Substitutions in a minibinder against a glutathione S-transferase domain protein

The target, a glutathione S-transferase domain protein from the Terrabacteria group: MTEPLDRHAAGGLTFHLTPAEVWHRQANTDAYTPEAYPTDGFIHCTDGEANLLDVANRYYRADPRDYLVLDIDLSKVIAPVRYEDDNRIYPHIYGPLNPDAVVGIHRVKRDGNGAFVGVAGNG

The starting minibinder, 91 residues: MSEKKYKIEIIISLGSEALPFVIEVDTEEELKEALKIVKKYAEKFEEFIEKNKELLKKLLKDKNLAFNVFVFKGKKLIEAFMVVFAPKRDY

In silico complex, binder last:
């Protein structure tokens, strides 16, 4: 017997990349969705800082905006979470992100060529 | 006068295409009753997926087919669940 709710909560920390402006204009709301959400139907997340930087450089390098990393505690996420990749690196949040699941916010450093090179402050 | 306090959004989606349905109710009791019905339909959607899994895999290719439910109190998301048929992804 299965419930209609698909809860693949992995627990632990995952990371989400967003232009700072996209996060900030939603910071005083009860829900966050990234720019690609209407198209993708889920929120992209990445486990591991090295994997996150790889994603940043593969998919977001051309966007000159300042980016933030949101540290997300998956145990606090209300919407369903699924790992849909074989290596279980990329949890997908199927729905708006409740902001109280965000447990850290960091700026992403870029070099003179626009490449993402690190996350500011392991505070 | 009463204002609608709770909203259930049901989004049936195929890839990037979505059909939203909204149920608005005034009380927690009405919300619980409405959610019981919505959850039964989600279970039927799951049964449909399981019974037709090989055909859906052939027809849908890389597209998700999903039944998403989001429950709001005012503007605050308080509960969510889904039934989804989704391909493996690289990212």
């Amino acid at each position: 017997m299965t419930e209609p709710l698909d809860r693949h909560a992995a627990g632990g920390l995952t990371f989400h990349l967003t232009p700072a402006e996209v996060w900030h204009r939603q910071a005083n709301t009860d829900a966050y969705t990234p720019e690609a959400y209407p198209t993708d139907g889920f929120i992209h997340c990445t486990d591991g800082e090295a994997n996150l930087l790889d994603v940043a450089n593969r998919y977001y390098r051309a966007d000159p905006r300042d980016y933030l990393v949101l540290d997300i505690d998956l145990s606090k996420v209300i919407a369903p979470v699924r790992y849909e990749d074989d290596n279980r690196i990329y949890p997908h949040i199927y729905g708006p992100l409740n902001p109280d699941a965000v447990v850290g916010i960091h700026r992403v450093k870029r070099d003179g060529n626009g490449a993402f090179v690190g996350v500011a402050g392991n505070g | 006068m009463s204002e609608k306090k709770y909203k259930i959004e049901i989004i049936i989606s195929l890839g990037s295409e979505a059909l939203p349905f909204v149920i608005e109710v005034d009380t927690e009791e009405e919300l619980k009753e409405a959610l019981k019905i919505v959850k039964k339909y989600a279970e039927k959607f799951e049964e449909f997926i399981e019974k037709n899994k090989e055909l859906l895999k052939k027809l849908l290719k890389d597209k998700n087919l999903a039944f998403n439910v989001f429950v709001f109190k005012g503007k605050k998301l308080i509960e969510a669940f889904m039934v989804v048929f989704a391909p493996k992804r690289d990212y």

The site is mostly loops, with some helix. The binder's third and fourth strands lie against target residues Ile78 to Arg82 and Tyr94 to Pro96, while its C-terminal loop reaches target His44, Tyr59, Tyr60 and His92. All structures and effects here come from computer modelling, and none is measured. Every substitution is in the binder, and each variant is compared with the parent sequence, the best design so far.

Problem: Binder Arg89, in the C-terminal loop, rests against target Phe42 and His92 and holds target Glu84 by a salt bridge and a backbone hydrogen bond. What does p.Arg89Tyr do?

Solution: It is predicted to be harmful and is dropped. Tyrosine touches the same residues but loses both bonds to Glu84, suggesting that an uncharged ring cannot replace those polar links.

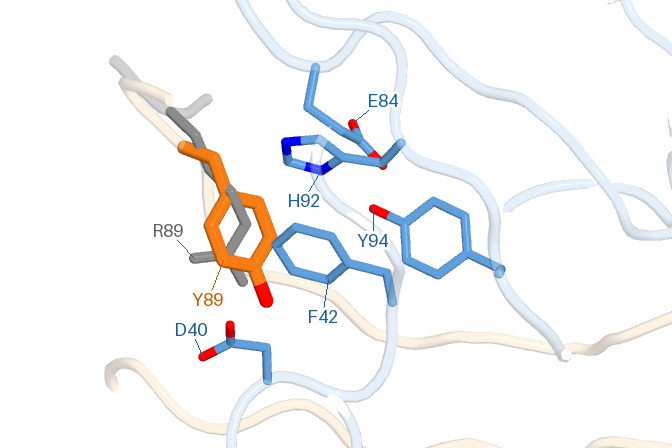
Position 89 in p.Arg89Tyr with target Phe42, Glu84 and His92, showing the old side chain in gray, the new one in orange and target residues in blue. These views use one predicted model apiece and draw its polar contacts as dashes; the discussion ignores those that don't recur across predictions.

Problem: The binder's last residue, Tyr91, nestles among target His44, Val55, Tyr59 and Tyr90, and hydrogen-bonds to target Tyr60 and, through its backbone, His92. How does p.Tyr91Phe fare?

Solution: Computed binding goes down, so tyrosine stays. Phenylalanine keeps the packing and the backbone bond but has no hydroxyl for Tyr60, which probably accounts for the loss.

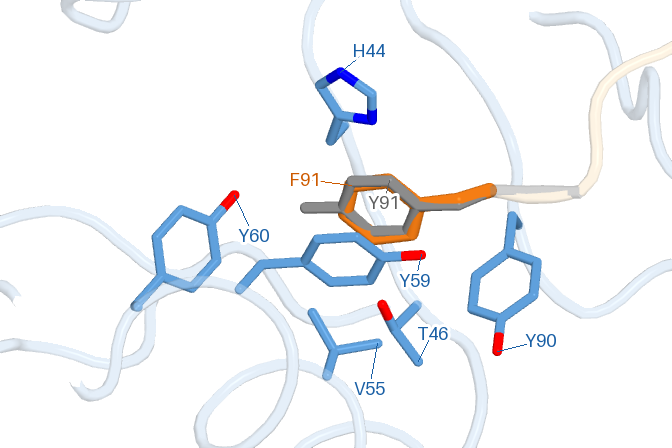
The p.Tyr91Phe substitution among target His44, Val55, Tyr59, Tyr60 and Tyr90.

Problem: Binder Ala18, in strand 2, has no lasting target contact, and Glu79, in strand 4, only grazes target Ile78. What follows from p.Ala18Ser/p.Glu79Gly?

Solution: The modelled interface improves, and this variant becomes the parent sequence. Neither position gains a contact, and binder Ala80 loses one with target Ala79. The contacts do not explain the gain, and neither substitution can be credited alone.

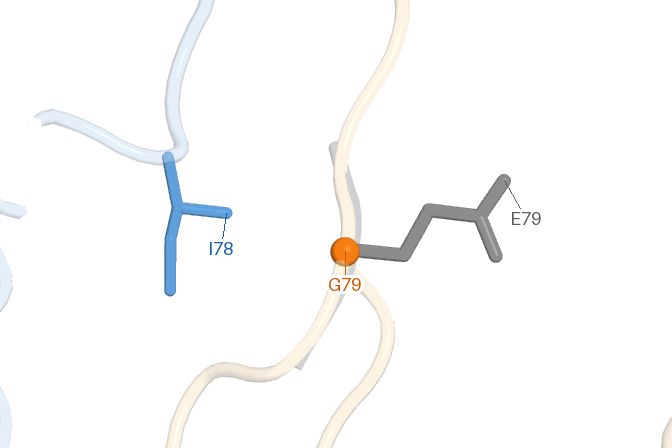
The p.Glu79Gly substitution beside target Ile78.

Problem: Binder Phe81, in strand 4, brushes target Pro80. What is the effect of p.Phe81Tyr?

Solution: The variant is predicted to bind worse and is set aside. Tyrosine brushes Pro80 just as lightly, so the contacts leave the cost of the hydroxyl unexplained.

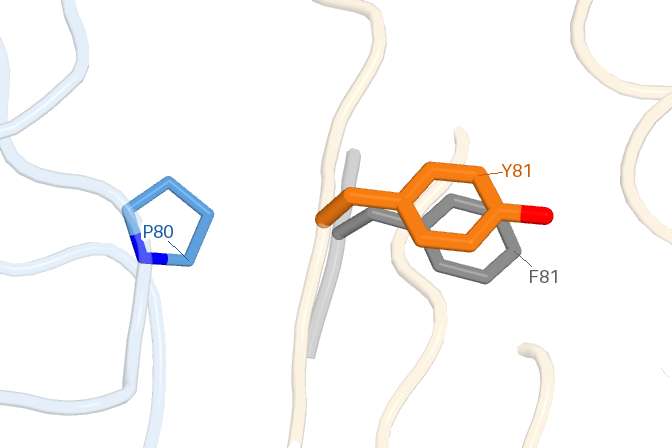
The p.Phe81Tyr substitution beside target Pro80.

Problem: Binder Glu50, in helix 1, makes no steady contact with the target. What happens with p.Glu50Asp?

Solution: It is predicted to be neutral, and the parent sequence stands. Aspartate keeps the charge and also stays clear of the target, so little probably changes.

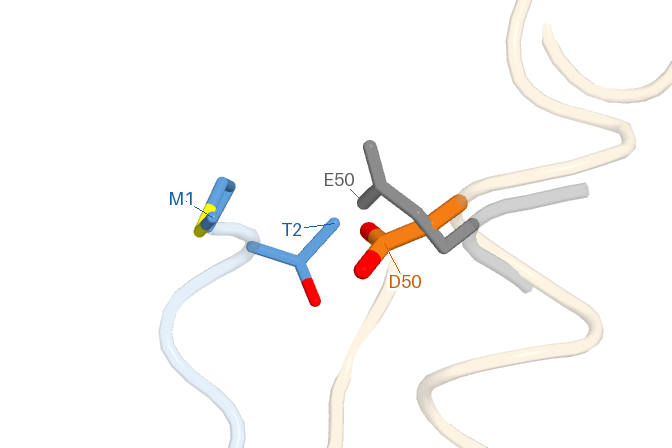
The p.Glu50Asp substitution with target Met1 and Thr2.

Problem: Binder Arg89 pairs with target Glu84, and Tyr91 sits in the pocket lined by target His44, Val55, Tyr59, Tyr60 and Tyr90. How does p.Arg89Lys/p.Tyr91Gln compare?

Solution: Computed binding falls sharply, and the pair is discarded. Lysine keeps the packing and backbone bond but forms no salt bridge. Glutamine retains target Tyr59, Tyr90 and His92 but loses His44, Val55 and Tyr60. A poorly filled pocket is a likely cause, although lysine may share the blame.

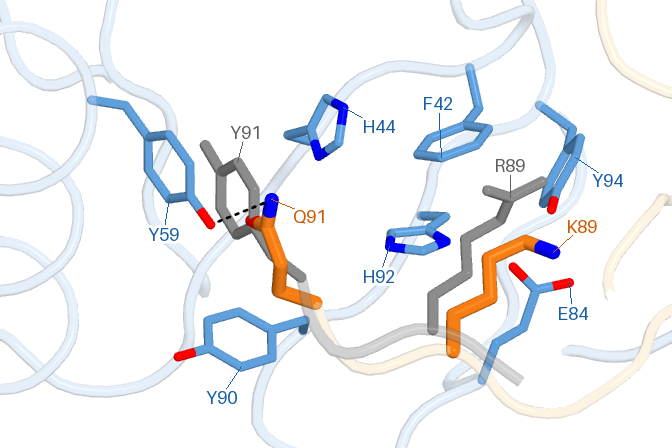
The p.Arg89Lys/p.Tyr91Gln pair with target Phe42, His44, Tyr59, Glu84, Tyr90 and His92.

Problem: In the binder's loops, Ser16 touches target Thr39 and Lys88 forms a salt bridge with target Asp86. What comes of p.Ser16Arg/p.Lys88Phe?

Solution: The pair is predicted to be strongly deleterious and is not kept. Arginine still touches Thr39, while phenylalanine lies against target Asp85 and Asp86 with no salt bridge. A hydrophobic ring plausibly suits this acidic patch poorly, but its effect cannot be separated from that of arginine.

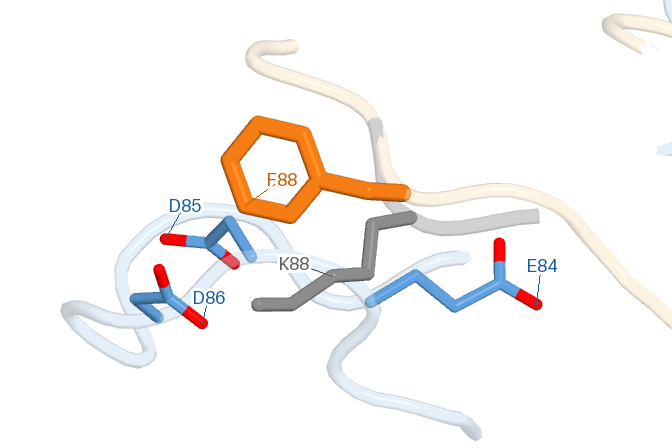
The p.Lys88Phe substitution with target Glu84, Asp85 and Asp86.

Problem: Binder Gly79 is in marginal contact with target Ile78, and Tyr91 occupies its pocket, bonded to target Tyr60. What does p.Gly79Lys/p.Tyr91Gln do?

Solution: The modelled interface deteriorates greatly, leaving the parent sequence in place. Lysine hardly reaches Ile78. Glutamine gains a hydrogen bond to target Tyr59 but again loses His44, Val55 and Tyr60. Both variants carrying Gln91 do badly, which points to the missing ring, though neither tests it alone.

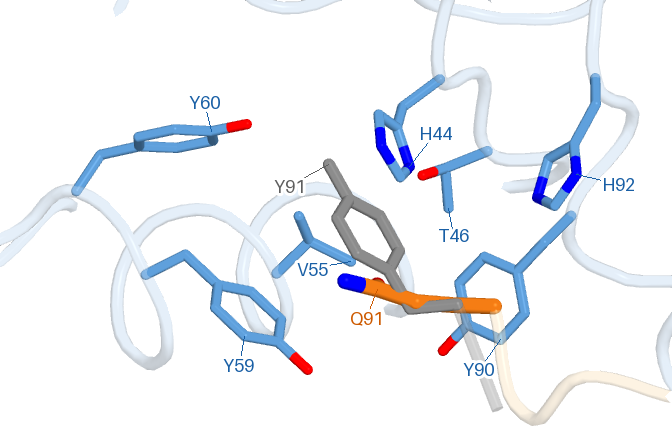
The p.Tyr91Gln substitution among target His44, Val55, Tyr59, Tyr60, Tyr90 and His92.

Problem: Binder Asn64, in a loop, hydrogen-bonds to target Tyr94. How does p.Asn64Asp fare?

Solution: This variant is predicted to bind worse, so asparagine remains. Aspartate loses the bond and only skims target Phe42 and Tyr94. It is similar in size but cannot donate a side-chain hydrogen bond, and its charge may be unwelcome near target Asp40.

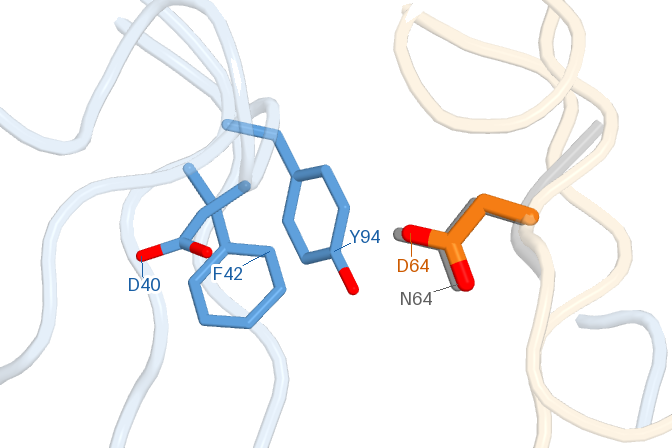
The p.Asn64Asp substitution with target Asp40, Phe42 and Tyr94.

Problem: Binder Ala66, in strand 3, has no consistent target contact. What is the effect of p.Ala66Arg?

Solution: It is predicted to be beneficial and joins the parent sequence. Arginine reaches target Gly41 and Tyr94, although binder Asn64 loses its bond to Tyr94. The larger side chain probably covers surface that alanine leaves bare.

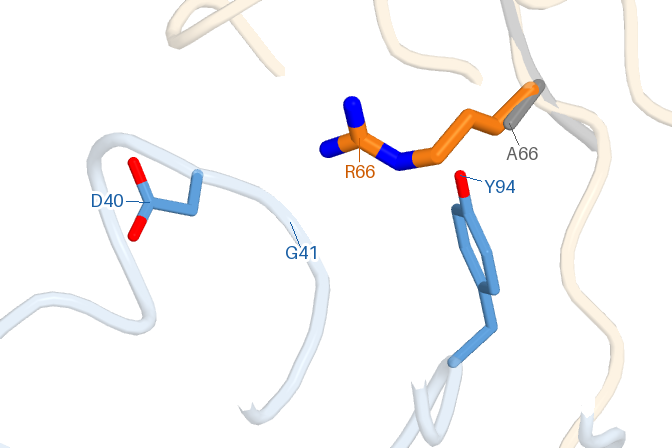
The p.Ala66Arg substitution with target Asp40, Gly41 and Tyr94.

Problem: Binder Asn64 now lies in light contact with target Asp40, Phe42 and Tyr94. What happens with p.Asn64Trp?

Solution: Computed binding goes down steeply, and the variant is dropped. Tryptophan leans on Phe42, and binder Arg66 gains a hydrogen bond to the backbone of target Gly41. These gains do not explain the result, but the indole may be too bulky here.

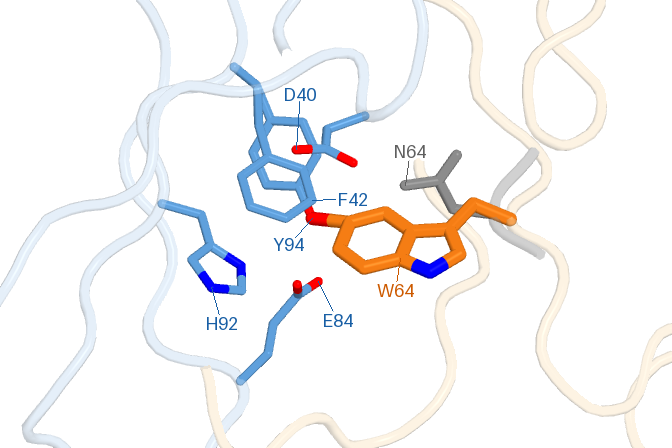
The p.Asn64Trp substitution with target Asp40, Phe42 and Tyr94.

Problem: Binder Arg66 lies against target Gly41 and Tyr94. What follows from p.Arg66Val?

Solution: The change is predicted to be harmless but no improvement, so arginine stays. Valine keeps the Tyr94 contact and loses Gly41. Binder Asn64 regains its bond to Tyr94, and binder Val84 also meets that ring. Covering Tyr94 seems to matter more at position 66 than positive charge.

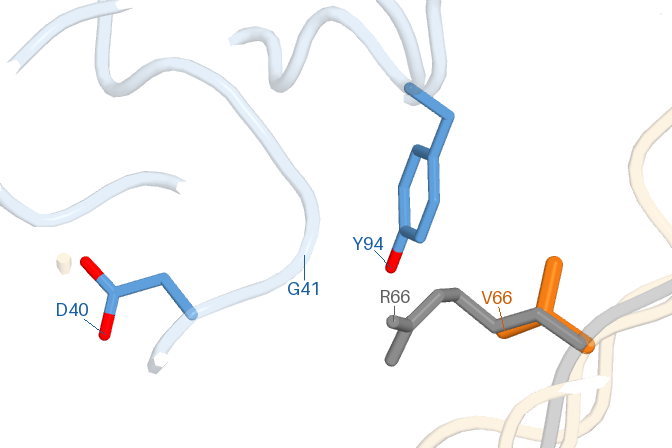
The p.Arg66Val substitution with target Asp40, Gly41 and Tyr94.

Problem: Binder Asn64 still only skirts target Asp40, Phe42 and Tyr94. How does p.Asn64His compare?

Solution: The modelled interface deteriorates, and histidine is not adopted. It presses against Phe42 and Tyr94, and binder Arg66 and Tyr91 gain contacts while binder Lys76 leaves target Asp30. The contacts give no clear reason, but the results with aspartate, tryptophan and histidine together suggest a preference for a small, neutral amide.

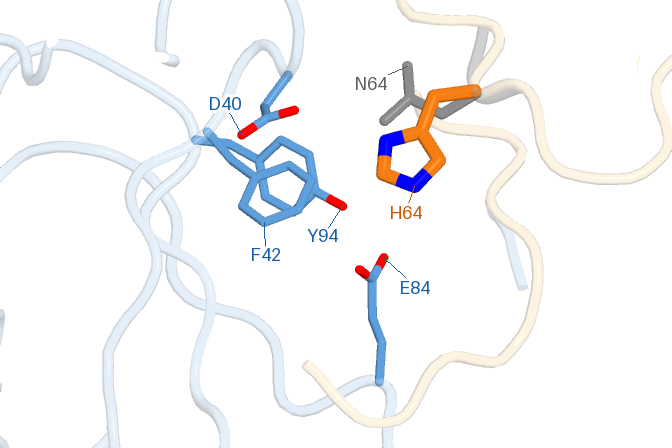
The p.Asn64His substitution with target Asp40, Phe42, Glu84 and Tyr94.

Problem: Binder Phe72, in strand 3, makes no sustained contact with the target. What does p.Phe72Trp do?

Solution: It is predicted to be helpful and is carried into the parent sequence. Tryptophan settles against target Ala31 and Pro96, probably because its larger ring reaches nonpolar surface that phenylalanine misses. Binder Asn64 also bonds to the backbone of target Asp40, and binder Val84 and Tyr91 gain packing with target Tyr94 and Tyr60 respectively, while binder Lys76 loses target Asp30.

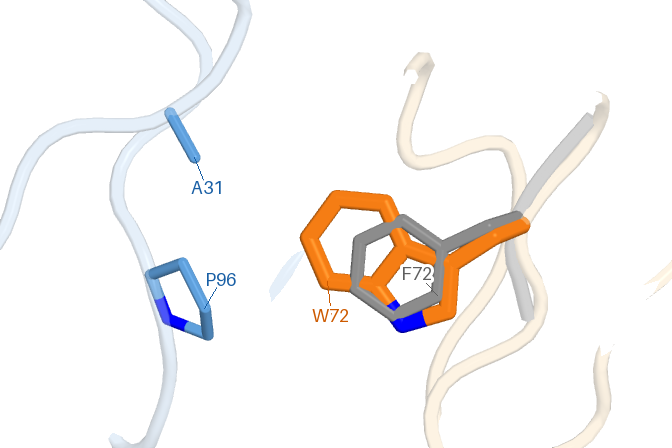
The p.Phe72Trp substitution with target Ala31 and Pro96.

Problem: Binder Phe81 has only a glancing contact with target Pro80. What comes of p.Phe81Leu?

Solution: Computed binding is about unchanged, and phenylalanine stays. Leucine meets target Leu5, while binder Val84 loses target Tyr94. Given the earlier result with tyrosine, this position may simply prefer a nonpolar side chain, aromatic or not.

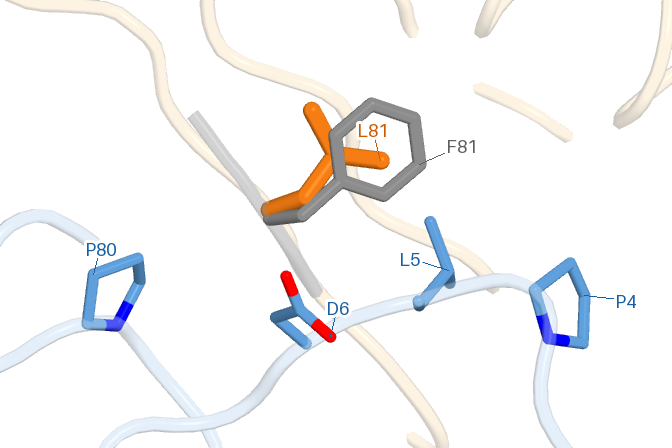
The p.Phe81Leu substitution with target Pro4, Leu5, Asp6 and Pro80.

Problem: Binder Leu77, in strand 4, rests on target Ile78. What is the effect of p.Leu77Phe?

Solution: It is predicted to be neutral and is not carried forward. Phenylalanine adds target Ala79 and Pro96 and a backbone hydrogen bond to target Asp30. However, binder Lys75 loses Asp30 and binder Tyr91 loses packing with target Tyr60, so gains and losses may cancel.

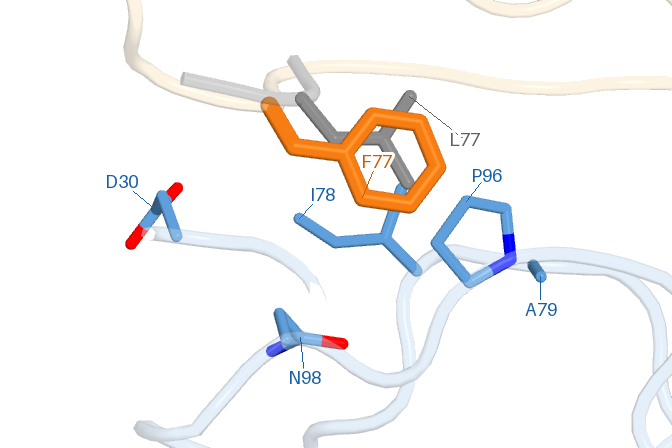
The p.Leu77Phe substitution with target Asp30, Ile78, Ala79 and Pro96.

Problem: Binder Met82, in strand 4, lies across target Pro80, Arg82 and Tyr94, and Ala86, in the following loop, grazes target Glu84 and Tyr94. How does p.Met82Phe/p.Ala86Leu fare?

Solution: The variant is predicted to bind far worse and is discarded. Phenylalanine keeps methionine's partners, and leucine sits more firmly on Glu84 and Tyr94. Yet binder Arg89 shifts its backbone bond from target Glu84 to Asp85, binder Asn64 loses target Asp40, and binder Val84 loses Tyr94. Extra bulk from either substitution, or both, may displace these neighbors.

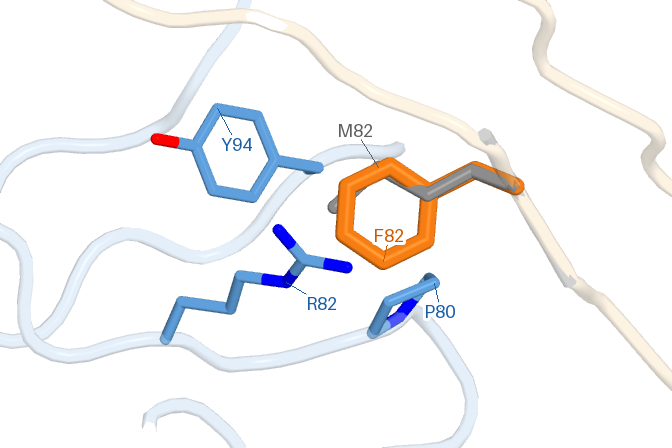
The p.Met82Phe substitution with target Pro80, Arg82 and Tyr94.

The best design overall carries p.Ala18Ser/p.Ala66Arg/p.Phe72Trp/p.Glu79Gly. It is predicted to bind far better than the starting design, and its interface is modelled with confidence.

Its sequence: MSEKKYKIEIIISLGSESLPFVIEVDTEEELKEALKIVKKYAEKFEEFIEKNKELLKKLLKDKNLRFNVFVWKGKKLIGAFMVVFAPKRDY

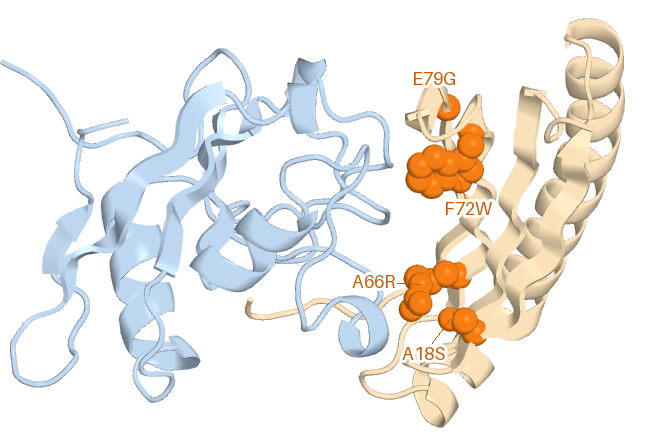
The whole final complex, with the target in pale blue, the binder in pale orange and side chains that differ from the start as orange spheres.

For this target, the predictions favor a binder loop with tyrosine at 91, its ring in the pocket around target His44, Val55, Tyr59 and Tyr90 and its hydroxyl bonded to target Tyr60. They favor arginine at 89, against target Phe42 and His92 with a backbone bond to Glu84, although the starting salt bridge is absent from the final model. Lysine at 88 pairs with target Asp86, but is never tested alone.

Along the binder's strands, the predictions favor broad coverage of target Tyr94 to Pro96 and Ile78 to Arg82. Phe70, Met82 and Val84 supply nonpolar contact, arginine or valine at 66 covers Tyr94, and tryptophan at 72 reaches target Ala31 and Pro96. Position 77 accepts leucine or phenylalanine, and position 64 does best with asparagine. Ser18 and Gly79 are favored as a pair, for reasons the contacts do not show.

The predictions argue against removing the hydroxyl or ring at binder position 91, an acid or a ring at 64, tyrosine at 81 or 89, Arg16 together with Phe88, and added bulk at 82 and 86 together.